Interviewer: The target is a bacterial plasmid stabilization system protein, with this sequence: MKITYTPQAIEDLQRLREFIEIKNPAAAKQIAQQLLMAINRLKTFPQIGLPVREAPTSEYLRDLFINKYTIRYLLKDNNIYILRLWHDKEDRK

The starting antibody Fv, numbered sequentially along each chain, is: VH: EVQLQESGTELVKPGASVKISCKASGYTFTNSNMHWVKQRPEQGLEWIGYIHPGRSYVKYNEKFKVKATLTADQSSSTAYMQLNSLTSEDSAVYFCKRDGFWDYDKDYWGQGTTLTVSS VL: DIELTQSPSSLSASLGGKVTITCKASQDIDKWLGWYQHKPGKGPRLLIHYASTLQPGIPSRFRGSGSGRDYSFSISNLEGGDIATYYCLQDSATLTFGGGTKLEIK

A model of the two together, with the target as the first chain:
Amino acid sequence: MKITYTPQAIEDLQRLREFIEIKNPAAAKQIAQQLLMAINRLKTFPQIGLPVREAPTSEYLRDLFINKYTIRYLLKDNNIYILRLWHDKEDRK
Amino acid sequence: EVQLQESGTELVKPGASVKISCKASGYTFTNSNMHWVKQRPEQGLEWIGYIHPGRSYVKYNEKFKVKATLTADQSSSTAYMQLNSLTSEDSAVYFCKRDGFWDYDKDYWGQGTTLTVSS
Amino acid sequence: DIELTQSPSSLSASLGGKVTITCKASQDIDKWLGWYQHKPGKGPRLLIHYASTLQPGIPSRFRGSGSGRDYSFSISNLEGGDIATYYCLQDSATLTFGGGTKLEIK
Repeated sequence: MKITYTPQAIEDLQRLREFIEIKNPAAAKQIAQQLLMAINRLKTFPQIGLPVREAPTSEYLRDLFINKYTIRYLLKDNNIYILRLWHDKEDRK
Repeated sequence: EVQLQESGTELVKPGASVKISCKASGYTFTNSNMHWVKQRPEQGLEWIGYIHPGRSYVKYNEKFKVKATLTADQSSSTAYMQLNSLTSEDSAVYFCKRDGFWDYDKDYWGQGTTLTVSS
Repeated sequence: DIELTQSPSSLSASLGGKVTITCKASQDIDKWLGWYQHKPGKGPRLLIHYASTLQPGIPSRFRGSGSGRDYSFSISNLEGGDIATYYCLQDSATLTFGGGTKLEIK
């Protein structure tokens, strides 16, 4: 399956990277590797994330939880669209 | 440090129910799936299901969908598995396992709960 | 559902020797496979993840390899402490275990 990042997801990744690197550069590298590995796993296991109950298309919209981070992605037509990424402290609700 | 503390050994009669607990500490309980695994010497390891405590989402192995009920209490950081209508086939060691497939430093198991079902 | 066929079911080997265990998946799992050591009275211990990556603190005499559907695990310079049952595990949205390999040291 193909993975596509939305512009919002790219901005989210840049924001998270900058925030973590300022506070703990070593942890930033480890977390980046974990996030990338988790996203790459979606190619093989696209349904590993949990359905998002608040979405009208909840069976297509999923959240993958990695440590204190959430990746929201859309699974449609054998494609994976990475929509948003955030840290628990950011309160994306 | 992450710890998963299971309830102790259980001796129960056929037909009864039992509720096994797994208390988690050292991580954010609501953000990870908690798996349950059955071990019998001749059958190896069998996956029962998982619960995501933060979303109250449960997924079962179809083999165990009627036998097992998975719940969690966020306030005590404790996952539970209830086993119903016990038979000798349910005598086993049961493990809780934190989801750790992407975080290799965080793949943790409970110590196991031995359940003996005897008449 | 993914099935894992683990071979052999039991092994007997000498101290200082080498053993190899195989695990075949029913479909391509792209290295998303781990190797576990299990001793009675303890929870399983993860040795290797992503087919070949050693967990921190695991000696390099433990080795994993493979891709696609075919995976192998080896222990070199066997020690008495290696007596255990070894499992391959595929961890997706669900867990799939190989049948296990009981290792004895003679």

Designer: The structures, and every verdict on whether a change strengthens, weakens or maintains binding, come from computation rather than measurement.

Interviewer: What happens with heavy F101W, in CDR-H3?

Designer: It is predicted to be harmless, scoring about level with the start. The phenylalanine rests against target R41 and I48. Tryptophan keeps both and extends to target A38, L64 and I66. There is apparently room for the larger ring, but the wider contact brings no advantage, so the starting design remains the running best.

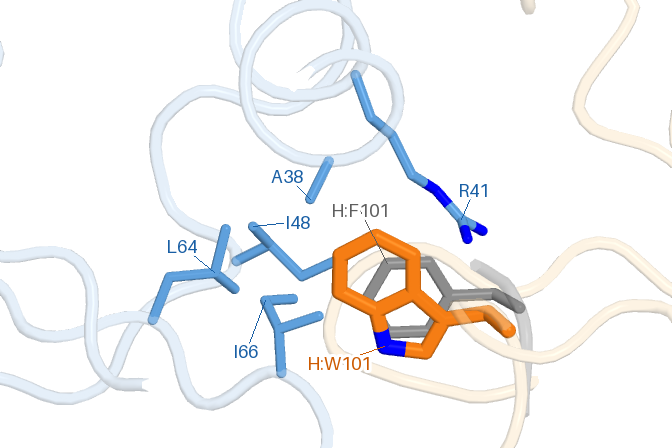
Heavy F101W near target A38, R41, I48, L64 and I66, with the old side chain in gray, the new one in orange and the target's residues in blue. Throughout, dashed lines are the polar contacts of just the one model drawn; the discussion ignores those that don't recur across predictions.

Interviewer: And heavy Y57T, in CDR-H2?

Designer: That comes out far behind in the prediction. The tyrosine lies against L50 and P51, in a strand of the target. With threonine, the complex cannot be modelled with confidence, so I can't describe new contacts. A short, partly polar side chain probably cannot cover that nonpolar pair as a broad ring does. The tyrosine stays.

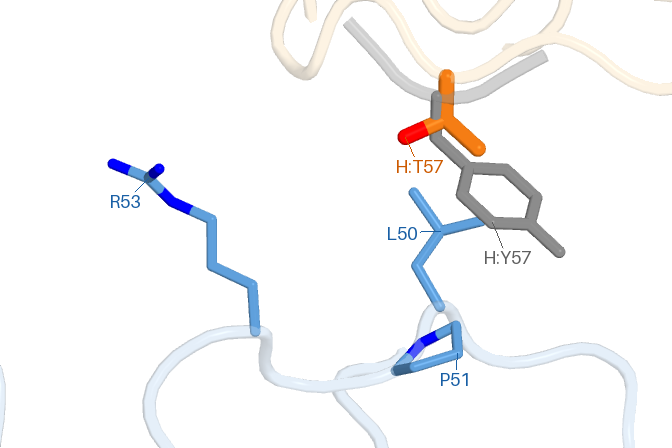
Heavy Y57T, with target L50, P51 and R53.

Interviewer: How does light Y50L, in CDR-L2, fare?

Designer: It is computed to be neutral. The tyrosine leans on M37 in a target helix, which leucine only grazes. Elsewhere, heavy N31 gains a hydrogen bond to the backbone of target N67, and heavy Y50 settles against target L50. Those gains might offset the loss, or the ring may matter little. The running best is unchanged.

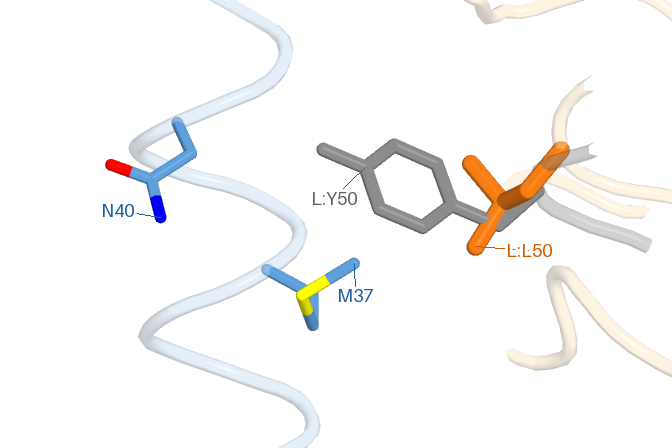
Light Y50L, with target M37 and N40.

Interviewer: What about heavy Y50R, in CDR-H2?

Designer: This is predicted to impair binding severely, and it is dropped. The tyrosine only brushes target L50 in the starting design, yet the arginine variant yields no reliable binding arrangement. My inference is that a long, charged side chain is poorly accommodated beside that leucine, although it could also disturb the antibody's own packing.

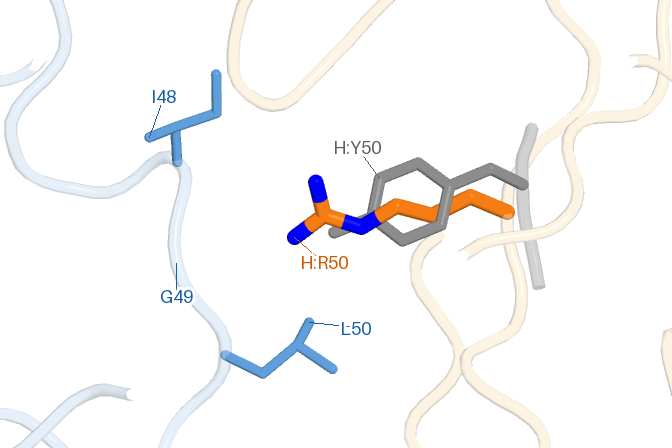
Heavy Y50R, with target I48, G49 and L50.

Interviewer: What does light D30S do in CDR-L1?

Designer: It comes out even in the prediction. The aspartate has only marginal contact with target T44, whereas serine sits against it and forms a hydrogen bond, as suits a pair of hydroxyl groups. Heavy N31 also bonds to the backbone of target N67, but light W32 loses its contact with T44. This looks like an even exchange, and the aspartate is kept.

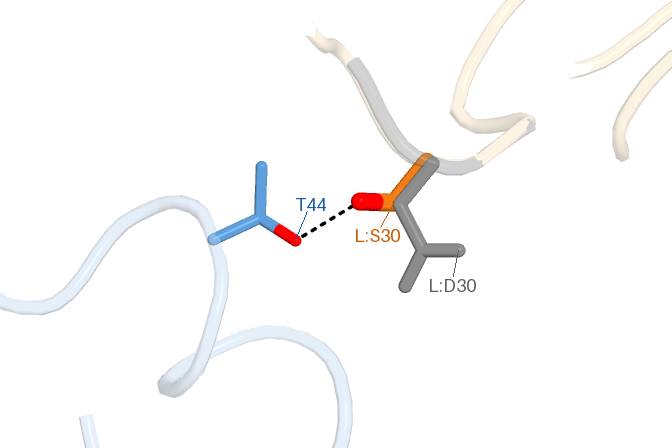
Light D30S, with target T44.

Interviewer: And heavy D105N, in CDR-H3?

Designer: The variant scores about the same as the running best, so it isn't adopted. The aspartate just reaches target Q30, and asparagine has no lasting contact with the target. Heavy N31 gains the bond to the target's N67 backbone and heavy F101 meets target L64, without a net benefit. The negative charge here seems dispensable.

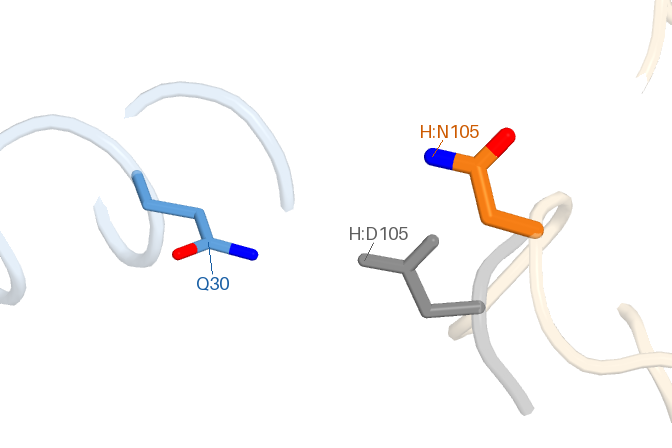
Heavy D105N, with target Q30.

Interviewer: What is the verdict on heavy W102G, in the same loop?

Designer: It is predicted to improve binding, and it becomes the running best. The tryptophan presses against target I66, while glycine makes only faint contact with I66 and Q34. The contacts alone don't explain the gain. Perhaps the bulky ring hinders the loop's fit, or glycine permits a backbone shape that suits this surface better.

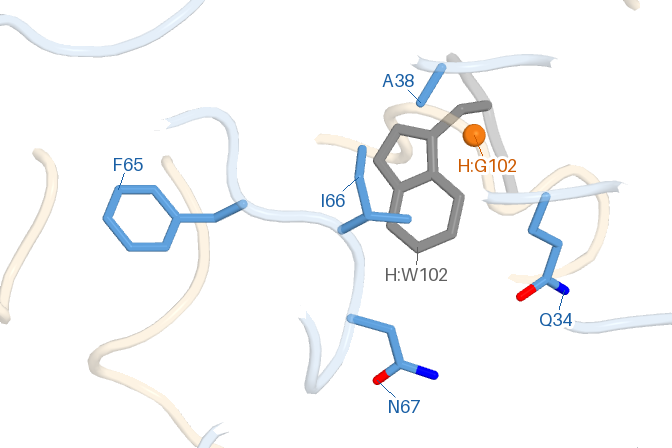
Heavy W102G, with target Q34, A38, F65, I66 and N67.

Interviewer: With that glycine in place, how does light A93P do in CDR-L3?

Designer: It is predicted to leave binding much as it is. In the running best, the alanine skims target Q47 and I48. Proline's nonpolar ring fits more closely against I48, but heavy N31 loses its hydrogen bond to target D88. The closer fit earns nothing overall, and proline is not carried forward.

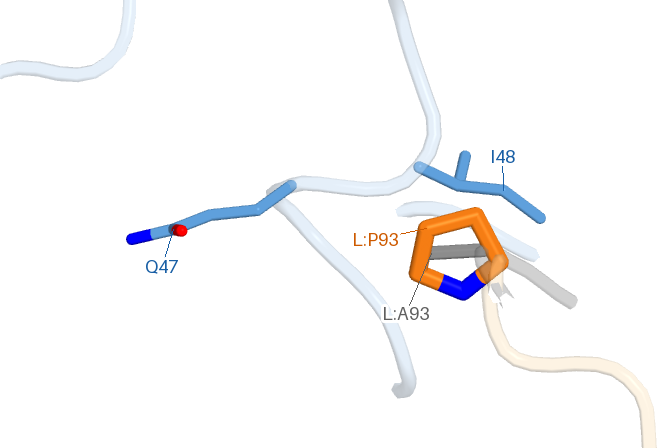
Light A93P, with target Q47 and I48.

Interviewer: What about heavy D103T, in CDR-H3?

Designer: This one comes out ahead in the prediction. The aspartate only grazes target Q34 and N67, whereas threonine nestles against target I66. An uncharged side chain with a methyl group is plausibly a better neighbor for isoleucine than a carboxylate, which is costly to shield from water. Meanwhile, the hydrogen bond to target D88 passes from heavy N31 to heavy T28. The running best now carries heavy W102G+D103T.

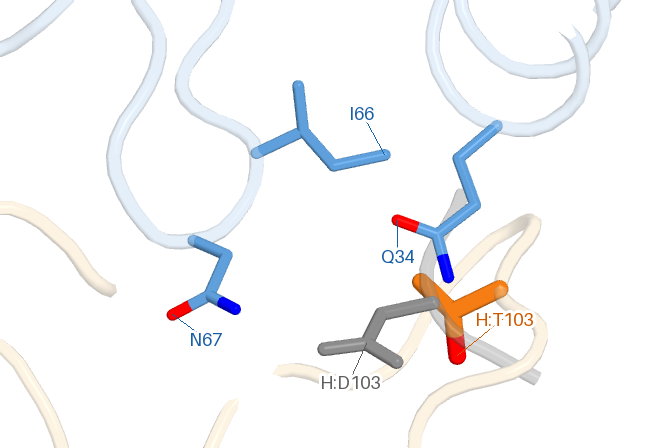
Heavy D103T, with target Q34, I66 and N67.

Interviewer: And heavy S32A, in CDR-H1?

Designer: It is computed to be neither favorable nor unfavorable. Neither serine nor alanine keeps up a contact with the target, which suggests that the hydroxyl contributes little. Heavy F101 picks up contacts with target F65 and N67, but the variant is no further ahead, and serine stays.

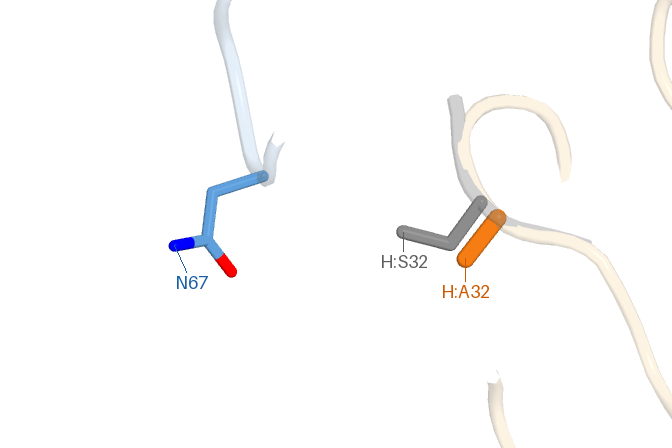
Heavy S32A, with target N67.

Interviewer: How does light A93G, in CDR-L3, turn out?

Designer: It scores above the running best and joins heavy W102G+D103T. The alanine at this stage rests on target I48, which glycine hardly reaches, and light Q90 loses contact with target F45. These losses don't account for an improvement. Since proline's closer contact with I48 brings no gain, backbone freedom may matter more here than touching that residue, but this is an inference.

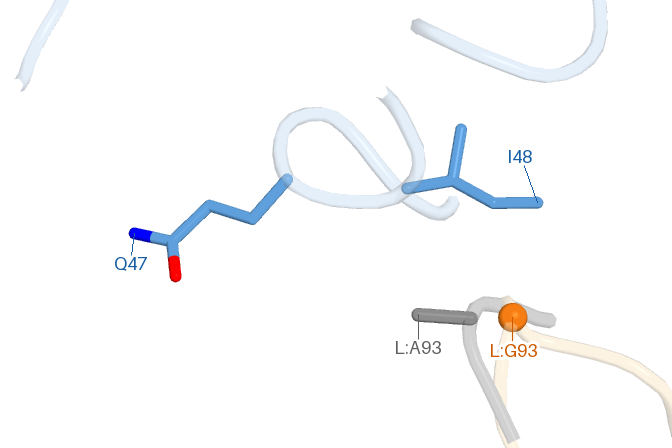
Light A93G, with target Q47 and I48.

Interviewer: What does heavy F101I do in this version of CDR-H3?

Designer: It is predicted to be harmless, with no gain to justify keeping it. The phenylalanine now lies against target F65 and I66. Isoleucine gives up those contacts and instead makes a backbone hydrogen bond with target R41. Taken with the tryptophan result, this suggests that the position accepts several sizable hydrophobic side chains, aromatic or not.

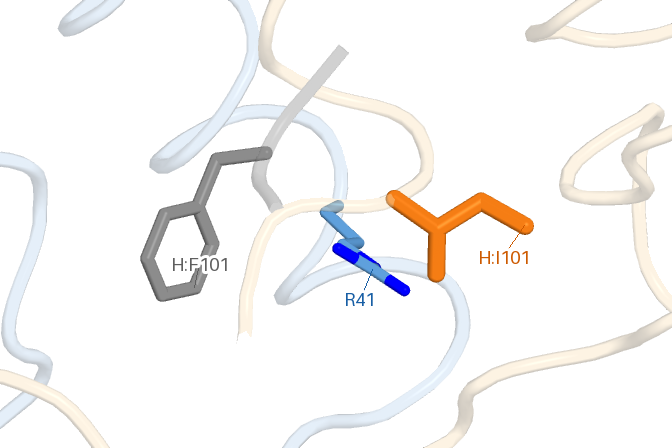
Heavy F101I, with target R41 and the old binder laid onto the new pose.

Interviewer: And light I29R, in CDR-L1?

Designer: The prediction puts it level with the running best. Isoleucine and arginine both lie against F45, in a target loop, though light I2 in the framework loses its contact with F45 in the variant. Arginine's hydrocarbon stem can probably stand in for isoleucine beside the ring. The running best keeps isoleucine.

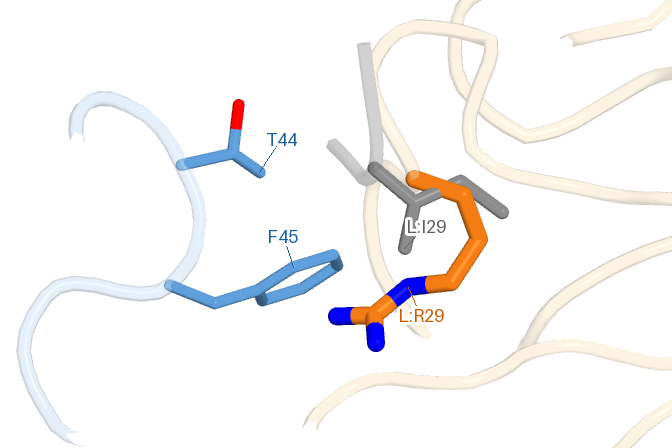
Light I29R, with target T44 and F45.

Interviewer: What about heavy T28R, in CDR-H1?

Designer: It is computed to be neutral. In the running best, the threonine makes only slight contact with target K68 and D88. Arginine lies along D88 and forms a salt bridge with it. The charges match, but such a pair may gain little over contact with water, and the positive target K68 is nearby. The substitution is left out.

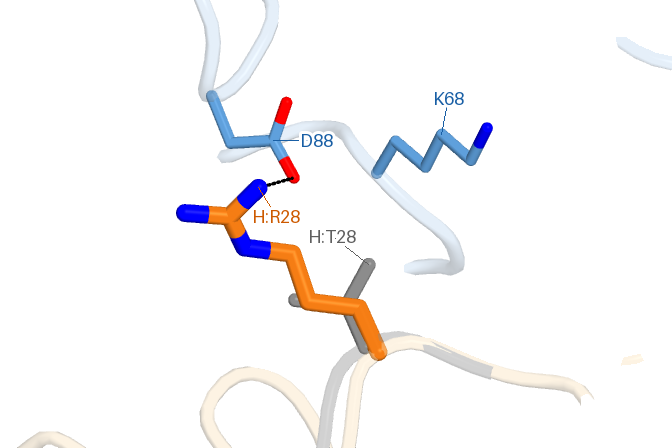
Heavy T28R, with target K68 and D88.

Interviewer: How does heavy N33S, also in CDR-H1, compare?

Designer: The two score about alike, so asparagine stays. It makes glancing contact with target L50, and the shorter serine has no consistent contact at all. In CDR-H3, heavy T103 gains contact with target M37 and heavy Y104 with target I66. The asparagine's own contribution appears small.

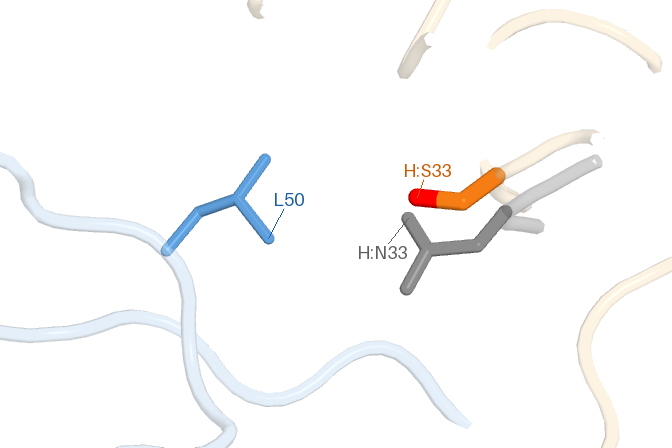
Heavy N33S, with target L50.

Interviewer: And light D28G, in CDR-L1?

Designer: Binding is predicted to be essentially unchanged. The aspartate only brushes target T44, and glycine makes no persistent contact. This position seems peripheral, with little to gain or lose by removing its side chain. The running best stands.

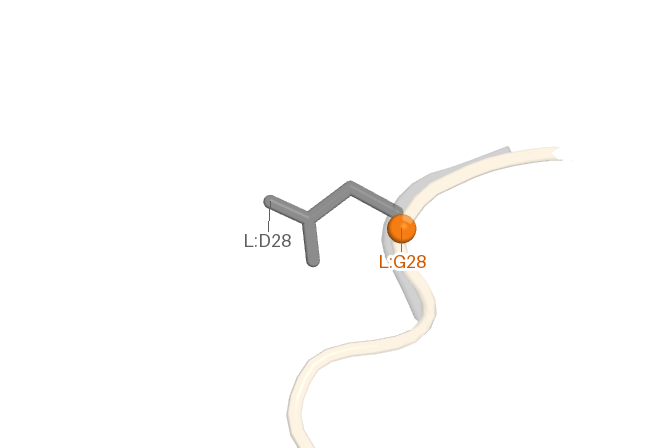
Light D28G, with no target residue close enough to be drawn.

Interviewer: What happens with heavy Y57L, in CDR-H2?

Designer: It is predicted to be harmful, and it is not kept. Tyrosine spans target L50 and P51, while leucine holds only L50. Heavy N31 also loses its hydrogen bond to the backbone of target N67. Aromatic rings stack well against proline, so both this result and the larger setback with threonine fit a need for a broad ring across the pair.

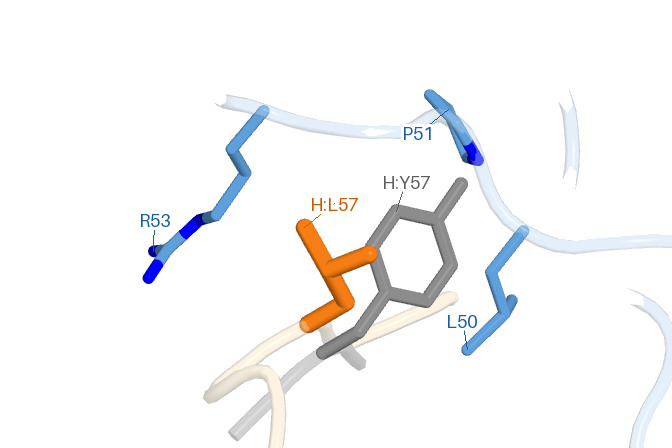
Heavy Y57L, with target L50, P51 and R53.

Interviewer: Which design is best overall?

Designer: The one with heavy W102G+D103T and light A93G. It comes out far ahead of the start in the prediction, with a confidently modelled interface.

Its sequence is: VH: EVQLQESGTELVKPGASVKISCKASGYTFTNSNMHWVKQRPEQGLEWIGYIHPGRSYVKYNEKFKVKATLTADQSSSTAYMQLNSLTSEDSAVYFCKRDGFGTYDKDYWGQGTTLTVSS VL: DIELTQSPSSLSASLGGKVTITCKASQDIDKWLGWYQHKPGKGPRLLIHYASTLQPGIPSRFRGSGSGRDYSFSISNLEGGDIATYYCLQDSGTLTFGGGTKLEIK

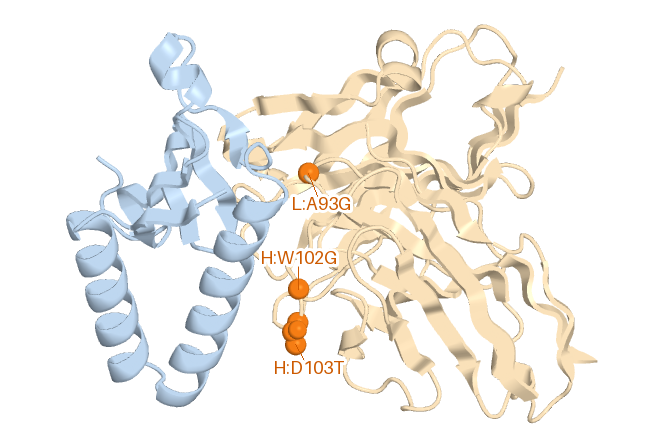
The whole final complex, with the target in pale blue, the binder in pale orange and the side chains that differ from the start as orange spheres.

Interviewer: So what does this target want from a binder?

Designer: The predictions favor aromatic cover for its nonpolar strand residues. Heavy Y50, H52, R55 and Y57 gather around target L50, with Y57 extending over P51. Heavy N31, H52, R55 and F101 meet target F65, and F101 also reaches I66. For polar contacts, heavy N31 bonds to the target's N67 backbone, and heavy R55 forms a salt bridge with target D63, despite the like charge of target R72 close by.

On the helical side, heavy Y104 lies against target Q33 and Q34. Light W32 spreads across target M37, R41, T44 and F45, with light Y50 also on M37. Light D30 and W32 hydrogen-bond to T44, light D91 pairs its charge with R41, and light I2, I29 and S92 surround F45. Several of these positions go unvaried, so their importance is inferred from the model alone.

Interviewer: And which side chains should a design use or avoid?

Designer: The predictions favor keeping tyrosine at heavy 50 and 57, and avoiding arginine at the former and threonine or leucine at the latter. They prefer glycine at heavy 102 and light 93, and uncharged threonine over aspartate at heavy 103, while heavy 101 tolerates different large hydrophobic residues. An added hydrogen bond or salt bridge at the margins brings no predicted gain. What they favor is an intact aromatic patch over target L50 and P51, with less bulk and charge in the middle of CDR-H3.